# Reshaping a minibinder against a bacterial macro domain

The surface covered by the binder lies on a macro domain-containing protein from an Anaerolineae bacterium. It is formed by two stretches of chain that run from loop into helix, and it mixes nonpolar side chains with charged ones.

Target sequence, which may be one domain of the protein: MPIHFVKGDICLTGAQSILLGLNARGQADVNPLETTLRDQHPVFFSEYRRMARNNALPTLWVFRESHPWFIGVVLRDSARGIIRLRLLEQALTTLRLEWQREGLESIAVAPLGDELEWPALKGLLEELLIYIPIPIFVYEEYIPGQKADEPKE

Starting sequence of the 67-residue minibinder: SPDREAERLARKLKRDSDELVALTALAGASDAEVRKAFRRYYKSNGVENPEGLVEEAVARVRAVKAQ

Predicted structure:
């Protein structure tokens, strides 16, 4: 199953689920995409903060009380922390093993890192996501209002 | 205490720099790109006169790439 690297507004995705990189402390990051997602999905982010406070965030968190679903993966210690590659590898390996049991049918992956982190992240995503046999749309850049081309194959 | 704060910062900087070395090496970053990344990182963490640390990071990334 091919992985599709796209640019656009992930909030407009047709995918069943959005995969978000989270931090272990439940901290908000100040950026336009997260601000928009918090405004649109307050229940998810309230639950995220609660689970973070209780140290209860699992390696792979499938939140089904929204449309689209959210897949939360903890990738950083704090909002401004450097992404931890071991956590990313662990989360994506778990996703490969659990996607079918979790009922996942398609995934839009939110941008997981900044311009300095992205080249390494893209390579890992290519290596690890190719084994997941459902449509996956990796958003390289958030462009508000622009619907990305998400082929159905 | 100030000593405990300094120790926490030092551990954070080491952990983060190790991660940033790994990220930039994996990305195949040029020396210039590595310098930019580490300057931004150290400045955002309040490190004065980061240039010695930046050059040390360049050397570390080169070493990882050579493995």
């Amino acid at each position: 199953m091919p992985i599709h690297f796209v640019k656009g507004d992930i909030c407009l995705t047709g995918a069943q689920s959005i995969l978000l990189g989270l931090n272990a402390r439940g901290q908000a990051d100040v950026n336009p995409l997260e601000t928009t997602l918090r405004d649109q999905h307050p229940v998810f982010f309230s639950e995220y903060r609660r689970m973070a406070r209780n140290n209860a965030l699992p390696t792979l968190w499938v939140f089904r009380e929204s449309h689209p679903w959210f897949i939360g993966v903890v990738l950083r210690d704090s909002a401004r922390g450097i992404i931890r590659l071991r956590l990313l590898e662990q989360a994506l390996t778990t996703l490969r093993l659990e996607w079918q049991r979790e009922g996942l049918e398609s995934i839009a992956v939110a941008p997981l890192g900044d311009e300095l982190e992205w080249p390494a992240l893209k390579g890992l995503l290519e290596e690890l996501l190719i084994y997941i046999p459902i449509p996956i749309f990796v958003y390289e850049e958030y462009i508000p209002g622009q619907k990305a081309d998400e082929p159905k194959e | 205490s100030p000593d405990r704060e300094a120790e926490r910062l030092a551990r954070k900087l080491k952990r983060d720099s190790d991660e940033l070395v790994a990220l930039t090496a994996l990305a195949g970053a040029s020396d210039a790109e590595v310098r930019k990344a580490f300057r931004r990182y150290y400045k955002s963490n309040g490190v004065e006169n980061p240039e010695g640390l930046v050059e040390e990071a360049v050397a570390r990334v080169r070493a990882v790439k050579a493995q």

All structures and effects described here came from a computational model and have not been checked by experiment. Each variant was built on the best design so far, the incumbent, and compared with it. Every swap was in the binder. The first incumbent was the starting design, which the model could not place reliably on the target.

## E19L and A27I

The swaps E19L and A27I were predicted to destabilize the complex. Both made the binder's first helix more hydrophobic, replacing a glutamate with leucine and a small alanine with branched isoleucine. The variant was as poorly placed as its parent, so no contacts could explain the decline, and the starting design remained the incumbent.

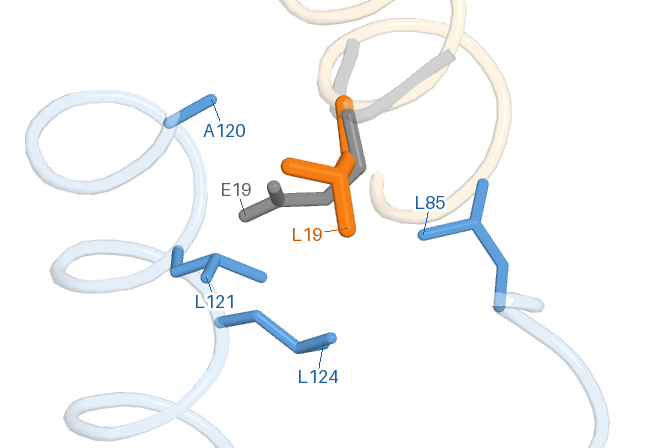
E19L near target L85, A120, L121 and L124, with the old binder superimposed on the new pose and, as in every close-up, the old side chain gray, the new one orange and target residues blue. Each close-up shows one of several predicted models, with close polar atoms joined by dashes; a bond that most other predictions lack is treated as absent in the text.

## E19Y and A37V

With E19Y and A37V, computed binding went down. Tyrosine put an aromatic ring on the first helix, and valine added nonpolar bulk to the second. Such groups can help when they find a matching surface, but no dependable binding arrangement emerged.

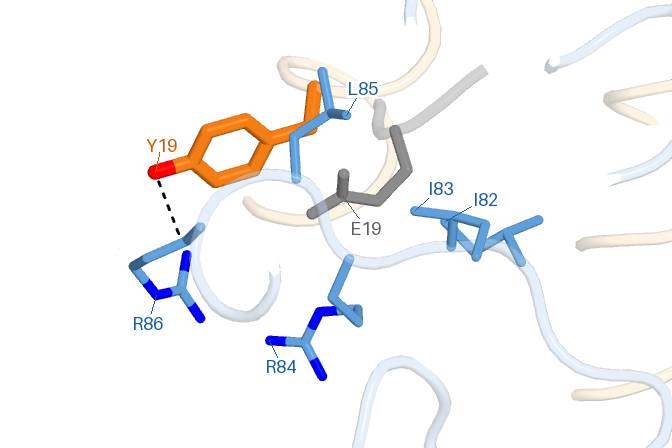
E19Y beside target I82, I83, R84, L85 and R86.

## E19Q and K36L

Combining E19Q with K36L was predicted to be harmful. Glutamine kept the shape of E19 without its negative charge, while leucine removed a positive charge from the second helix. The binder's position stayed uncertain, leaving the cost of each swap unknown.

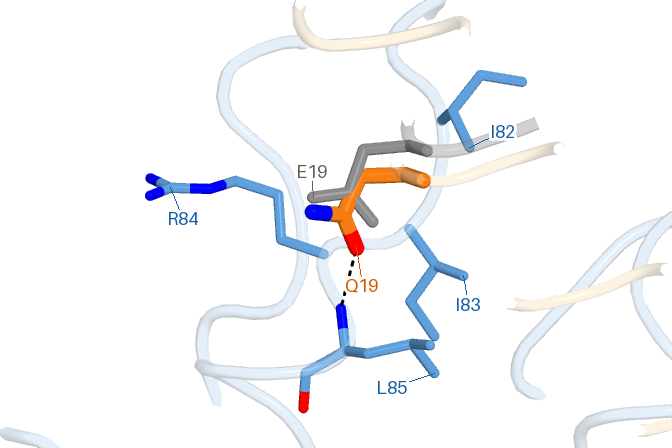
E19Q with target I82, I83, R84 and L85.

## E19W and L26M

E19W and L26M together lowered computed binding. The first introduced the largest aromatic side chain, and the second exchanged a branched hydrophobic residue for a more flexible one. This first-helix pair gave no trustworthy interface to interpret.

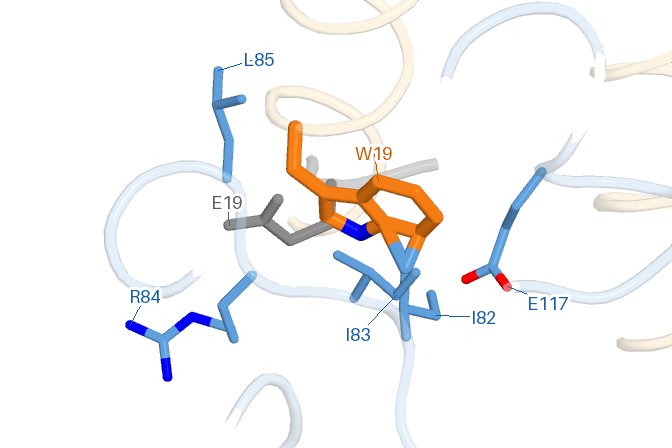
E19W alongside target I82, I83, R84, L85 and E117.

## D16E and E19P

The variant carrying D16E and E19P was predicted to form a less stable complex. D16E lengthened an acidic side chain by one carbon. Proline lacks the backbone hydrogen needed for helical hydrogen bonding and may have disturbed the first helix, although the unresolved placement offered no way to confirm this.

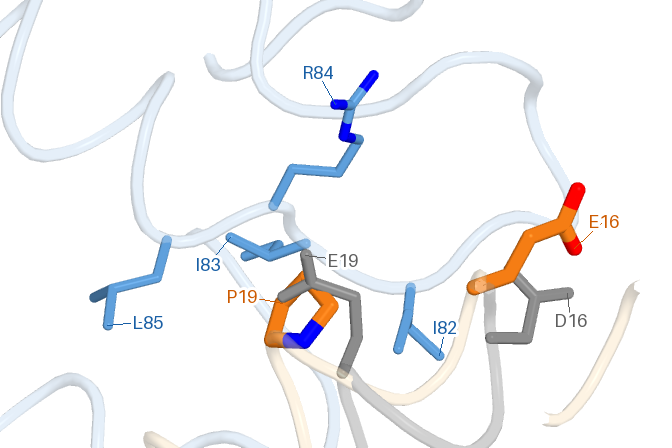
D16E and E19P near target I82, I83, R84 and L85.

## E19L and L26A

Pairing E19L with L26A was also predicted to be harmful. In effect, this moved a leucine two turns back along the first helix and gave up an acidic group. The redistributed hydrophobic surface did not settle the binder on the target.

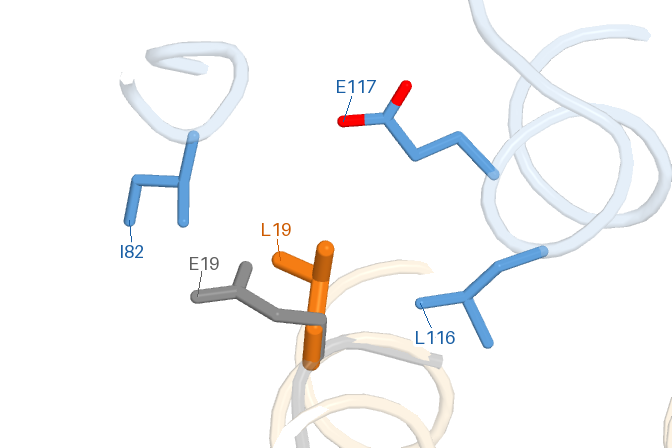
E19L with target I82, L116 and E117, the old binder overlaid on the new pose.

## D16N and E19Q

Computed binding fell with D16N and E19Q. These swaps turned neighboring acids on one helical face into neutral amides of similar size, which can form hydrogen bonds but not salt bridges. Lost charge was a plausible cause, though there were no reliable contacts to support it.

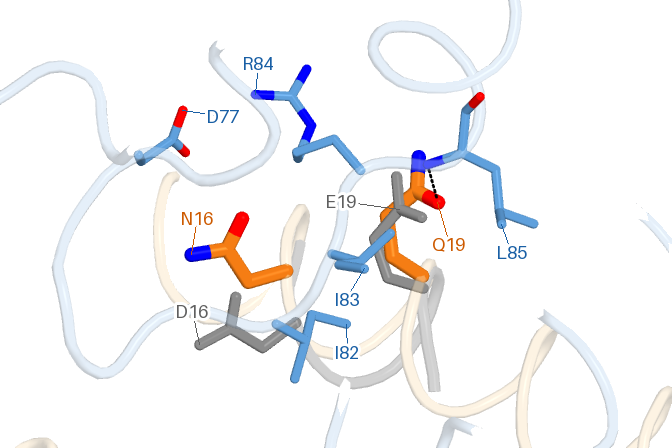
D16N and E19Q near target D77, I82, I83, R84 and L85.

## L23A and A29L

L23A with A29L was predicted to destabilize the complex. A leucine was trimmed from the first helix, and another was added in the loop between the first and second helices. The model again failed to locate the binder with any certainty.

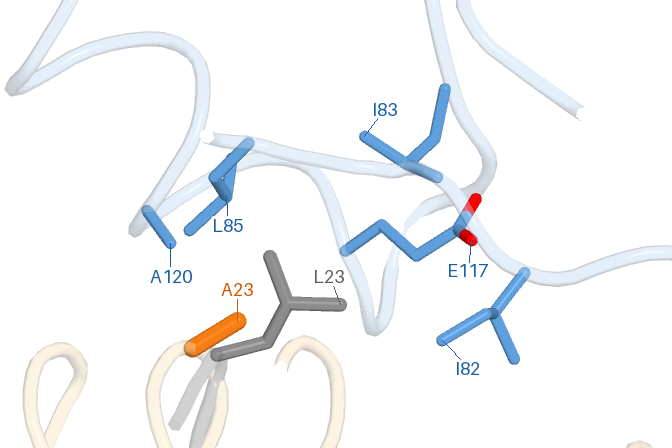
L23A among target I82, I83, L85, E117 and A120.

## L23K and A27L

The swaps L23K and A27L reduced computed binding. Lysine put a charge in place of a hydrophobic side chain, and leucine added bulk one turn later, near the end of the first helix. No credible docking geometry resulted, and the starting design was still the incumbent.

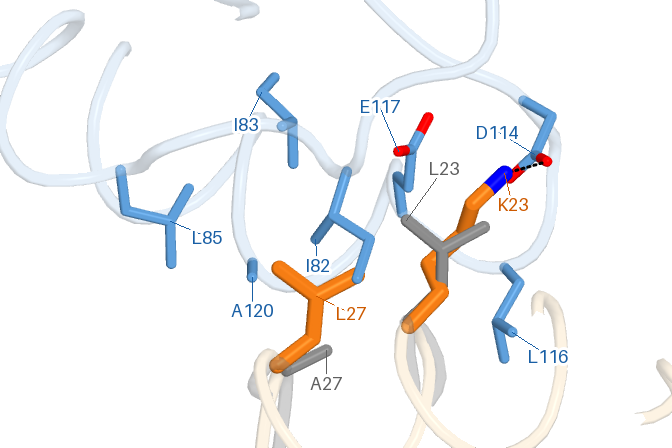
L23K and A27L with target I82, I83, L85, D114, L116, E117 and A120, the old binder superimposed on the new pose.

## A27G and A29L

A27G and A29L were predicted to stabilize the complex greatly. The binder now took up a well-defined position, with its loop residue L29 resting against target L116 and its G27 just grazing target P119 and A120.

Leucine offered a larger nonpolar surface than alanine, a good match for another leucine. Glycine, with no side chain and a more flexible backbone, may have let the end of the helix approach closely. That reading agreed with the poorer results for isoleucine and leucine at position 27, although both had come with other swaps. A29L had not helped when paired with L23A, so the gain could be assigned only to the present combination. This variant became the incumbent, and both swaps were carried forward.

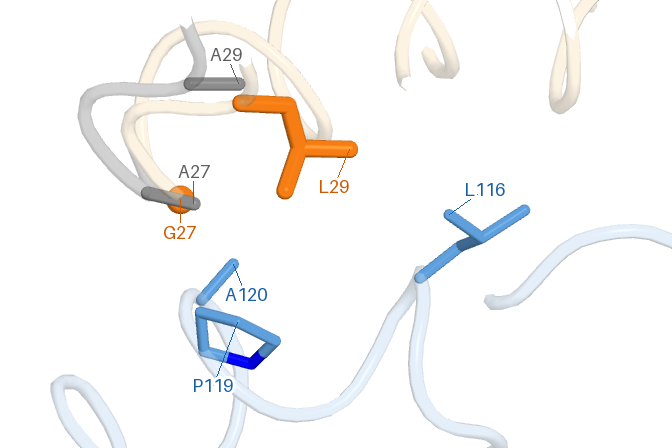
A27G and A29L facing target L116, P119 and A120.

## A22I and K36A

Adding A22I and K36A sent computed binding sharply down. On the second helix, K36 had formed a salt bridge with target E115 and lain against L116, using both its charged tip and its hydrocarbon stem. Alanine kept no consistent contact. On the first helix, I22 pressed against target L85, which A22 had only brushed.

Other contacts shifted too. Binder E19 gained a hydrogen bond to the L85 backbone and A37 settled against L116, but binder L26 lost target A120 and L124, and E33 lost L116. These losses, together with the missing lysine, probably outweighed the gains. The incumbent stood.

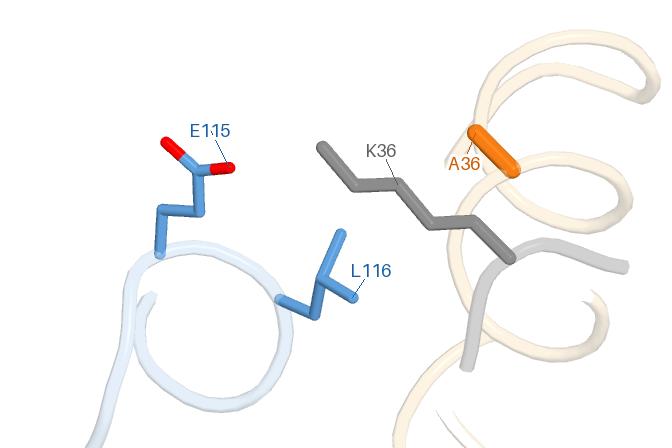
K36A next to target E115 and L116.

## E19L and Y41D

E19L with Y41D was predicted to be very harmful. In the incumbent, E19 had formed a salt bridge with target R84 and packed against both R84 and I82. Y41, on the second helix, had also covered I82. Leucine could not pair with the arginine's charge, and aspartate was a short, charged substitute for an aromatic ring against a nonpolar partner. Either mismatch could explain why the variant lost its defined placement.

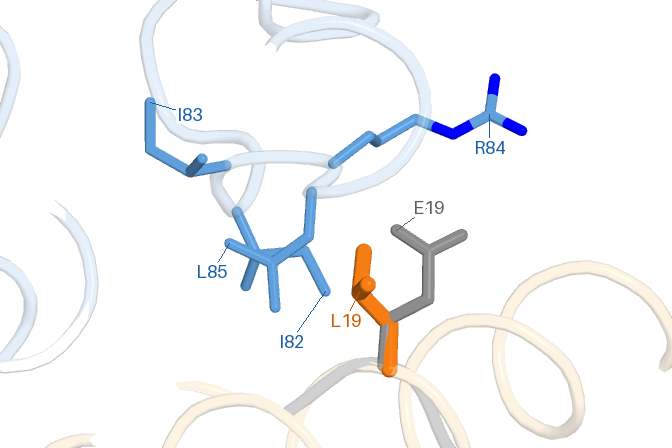
E19L with target I82, I83, R84 and L85, the variant overlaid on the earlier design's pose.

## L20Y and E33M

Introducing L20Y and E33M was predicted to destabilize the complex severely. L20, on the first helix, had rested on target I82, and E33, on the second, had rested on L116. After the swaps, the binder could no longer be positioned reliably. Tyrosine may have been too bulky for the leucine's space. Methionine might have seemed well suited to L116, but any benefit was hidden within the pair, and the contacts did not reveal which swap was responsible.

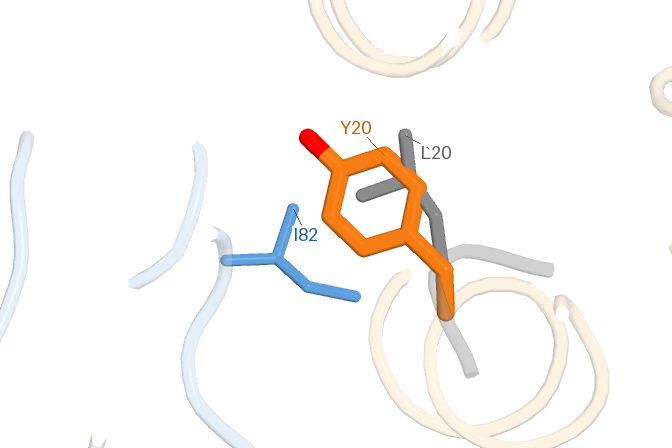
L20Y beside target I82.

## A22L and Y41T

Computed binding dropped steeply with A22L and Y41T. Although larger than alanine, L22 did not hold even the light contact with target L85. T41 only skimmed I82, where the tyrosine ring had packed against it.

Binder E19 gained a hydrogen bond to the L85 backbone but lost its salt bridge with R84, and L26 came away from target A120 and L124. Both replacements of Y41 had now accompanied large declines, suggesting that I82 needed a substantial covering side chain, though neither was tested alone.

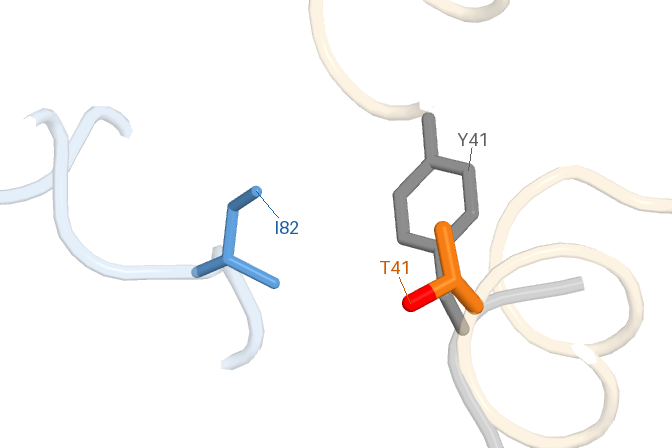
Y41T next to target I82.

## R15G and L26K

R15G and L26K were predicted to do considerable harm. R15 had held a salt bridge with target D77 while also lying close to the like-charged R84. Glycine removed both the attraction and the repulsion, and it tends to weaken a helix. L26 had nestled against target A120 and L124, a nonpolar patch unlikely to welcome lysine's charge. The variant had no dependable placement, and the A27G, A29L design remained the incumbent.

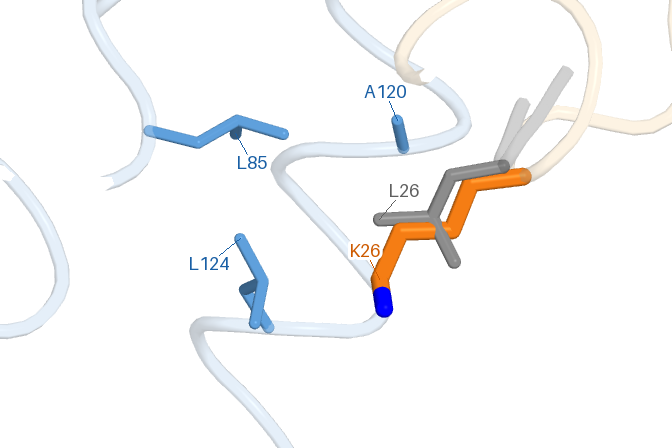
L26K near target L85, A120 and L124.

## A22E and A37L

A22E and A37L raised computed binding. Both alanines had made only glancing contact with the target. Now E22, on the first helix, packed against target L85, and L37, on the second, packed against L116. Binder L23 lost its contact with target E117 and L26 lost L124, yet the balance was favorable.

L37 joined binder L29, E33 and K36 around L116, plausibly burying more of that leucine. E22 formed no salt bridge, and probably met L85 with its hydrocarbon stem. Isoleucine at position 22 had also reached L85 in a much poorer variant, so that contact was no guarantee of improvement. The two contributions could not be separated, and both swaps were kept in the new incumbent.

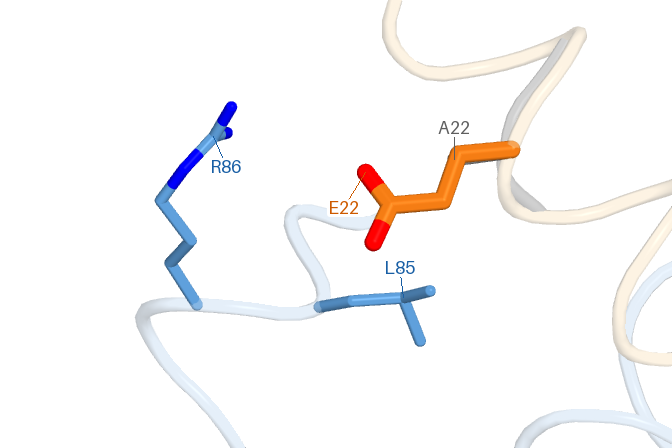
A22E alongside target L85 and R86.

## L23V and R40K

With L23V and R40K, computed binding went far down. V23 kept the contact that L23 had made with target L85 and also reached I83. On the second helix, R40 had formed a salt bridge with target D114, whereas K40 scarcely met it.

Lysine preserved the charge but lacked the reach and the broad hydrogen-bonding group of arginine. The lost bridge was the clearest candidate for the decline, although valine is also less favorable than leucine in a helix. Even chemically conservative swaps could be costly, and these were discarded.

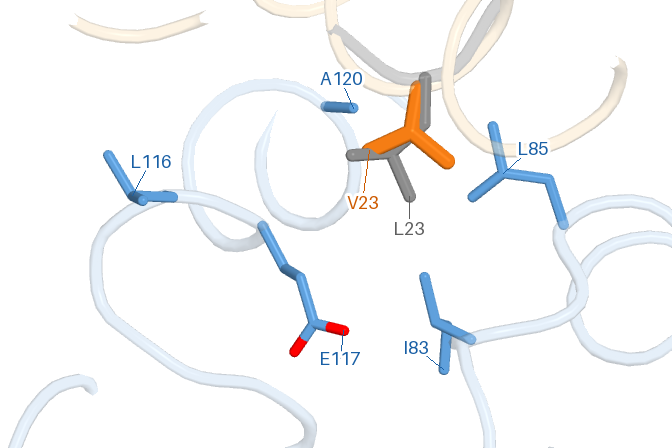
L23V among target I83, L85, L116, E117 and A120.

## E19Q and L23A

The pair E19Q and L23A was predicted to destabilize the complex strongly. E19 had lain along target R84 and paired with its charge, while L23, one turn away, had covered L85. Glutamine could not supply the charge, and alanine had much less nonpolar surface. The binder lost its defined position, probably because its hold on these adjacent target residues had weakened. The incumbent was retained.

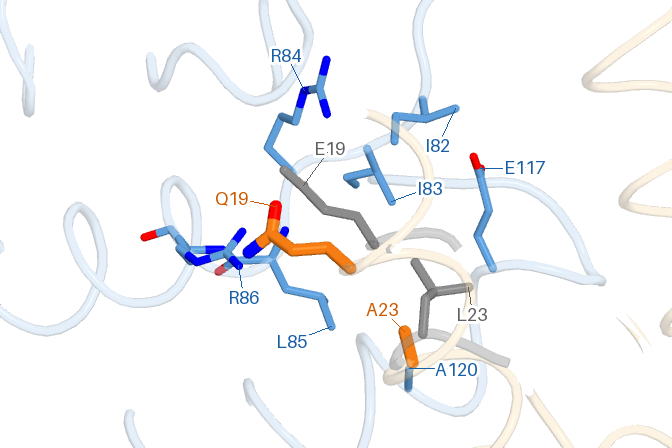
E19Q and L23A with target I82, I83, R84, L85, R86, E117 and A120, the variant superimposed on the earlier design's pose.

## The resulting design

The best design overall carried A22E, A27G, A29L and A37L. Its computed binding was far above that of the starting design, and its interface was modelled with confidence.

Final sequence: SPDREAERLARKLKRDSDELVELTALGGLSDAEVRKLFRRYYKSNGVENPEGLVEEAVARVRAVKAQ

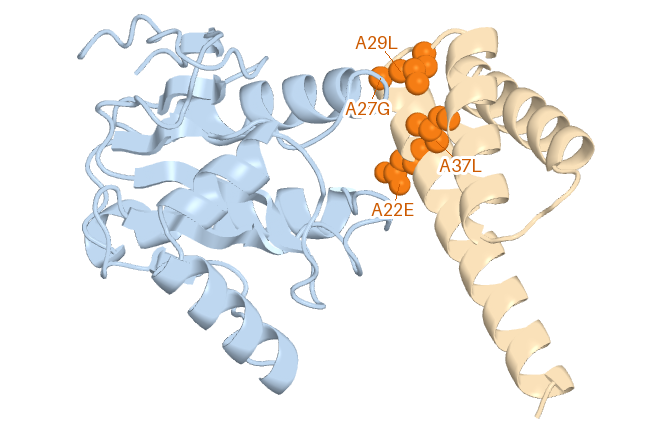
The whole final complex, with the target pale blue, the binder pale orange and the side chains that differ from the start as orange spheres.

## What this target wants from a binder

The predictions favored nonpolar cover for target I82, L85 and L116. Binder L20 and Y41 covered I82, aided by D16, while L23 and E22 covered L85. Around L116, the favored design placed leucines at positions 29 and 37 beside E33 and K36. L29 also reached target P119, and L26 supplied a hydrophobic partner for A120, with tiny glycine next to it at position 27.

The model also favored complementary charges: acids at binder positions 16 and 19 for target R84, lysine at 36 for E115, and arginine at 40 for D114. Binder R15 remained near the like-charged R84 and no longer bridged to D77, so its value was unsettled.

The predictions argued against removing the acid at 19, shortening the side chains at 23, 36 or 41, enlarging L20, putting a charge at 26, or treating lysine as equivalent to R40. Since every variant carried two swaps, these preferences were inferred from pairs. Overall, they favored closer packing around the target's exposed hydrophobic residues while the salt bridges to R84, D114 and E115 stayed intact.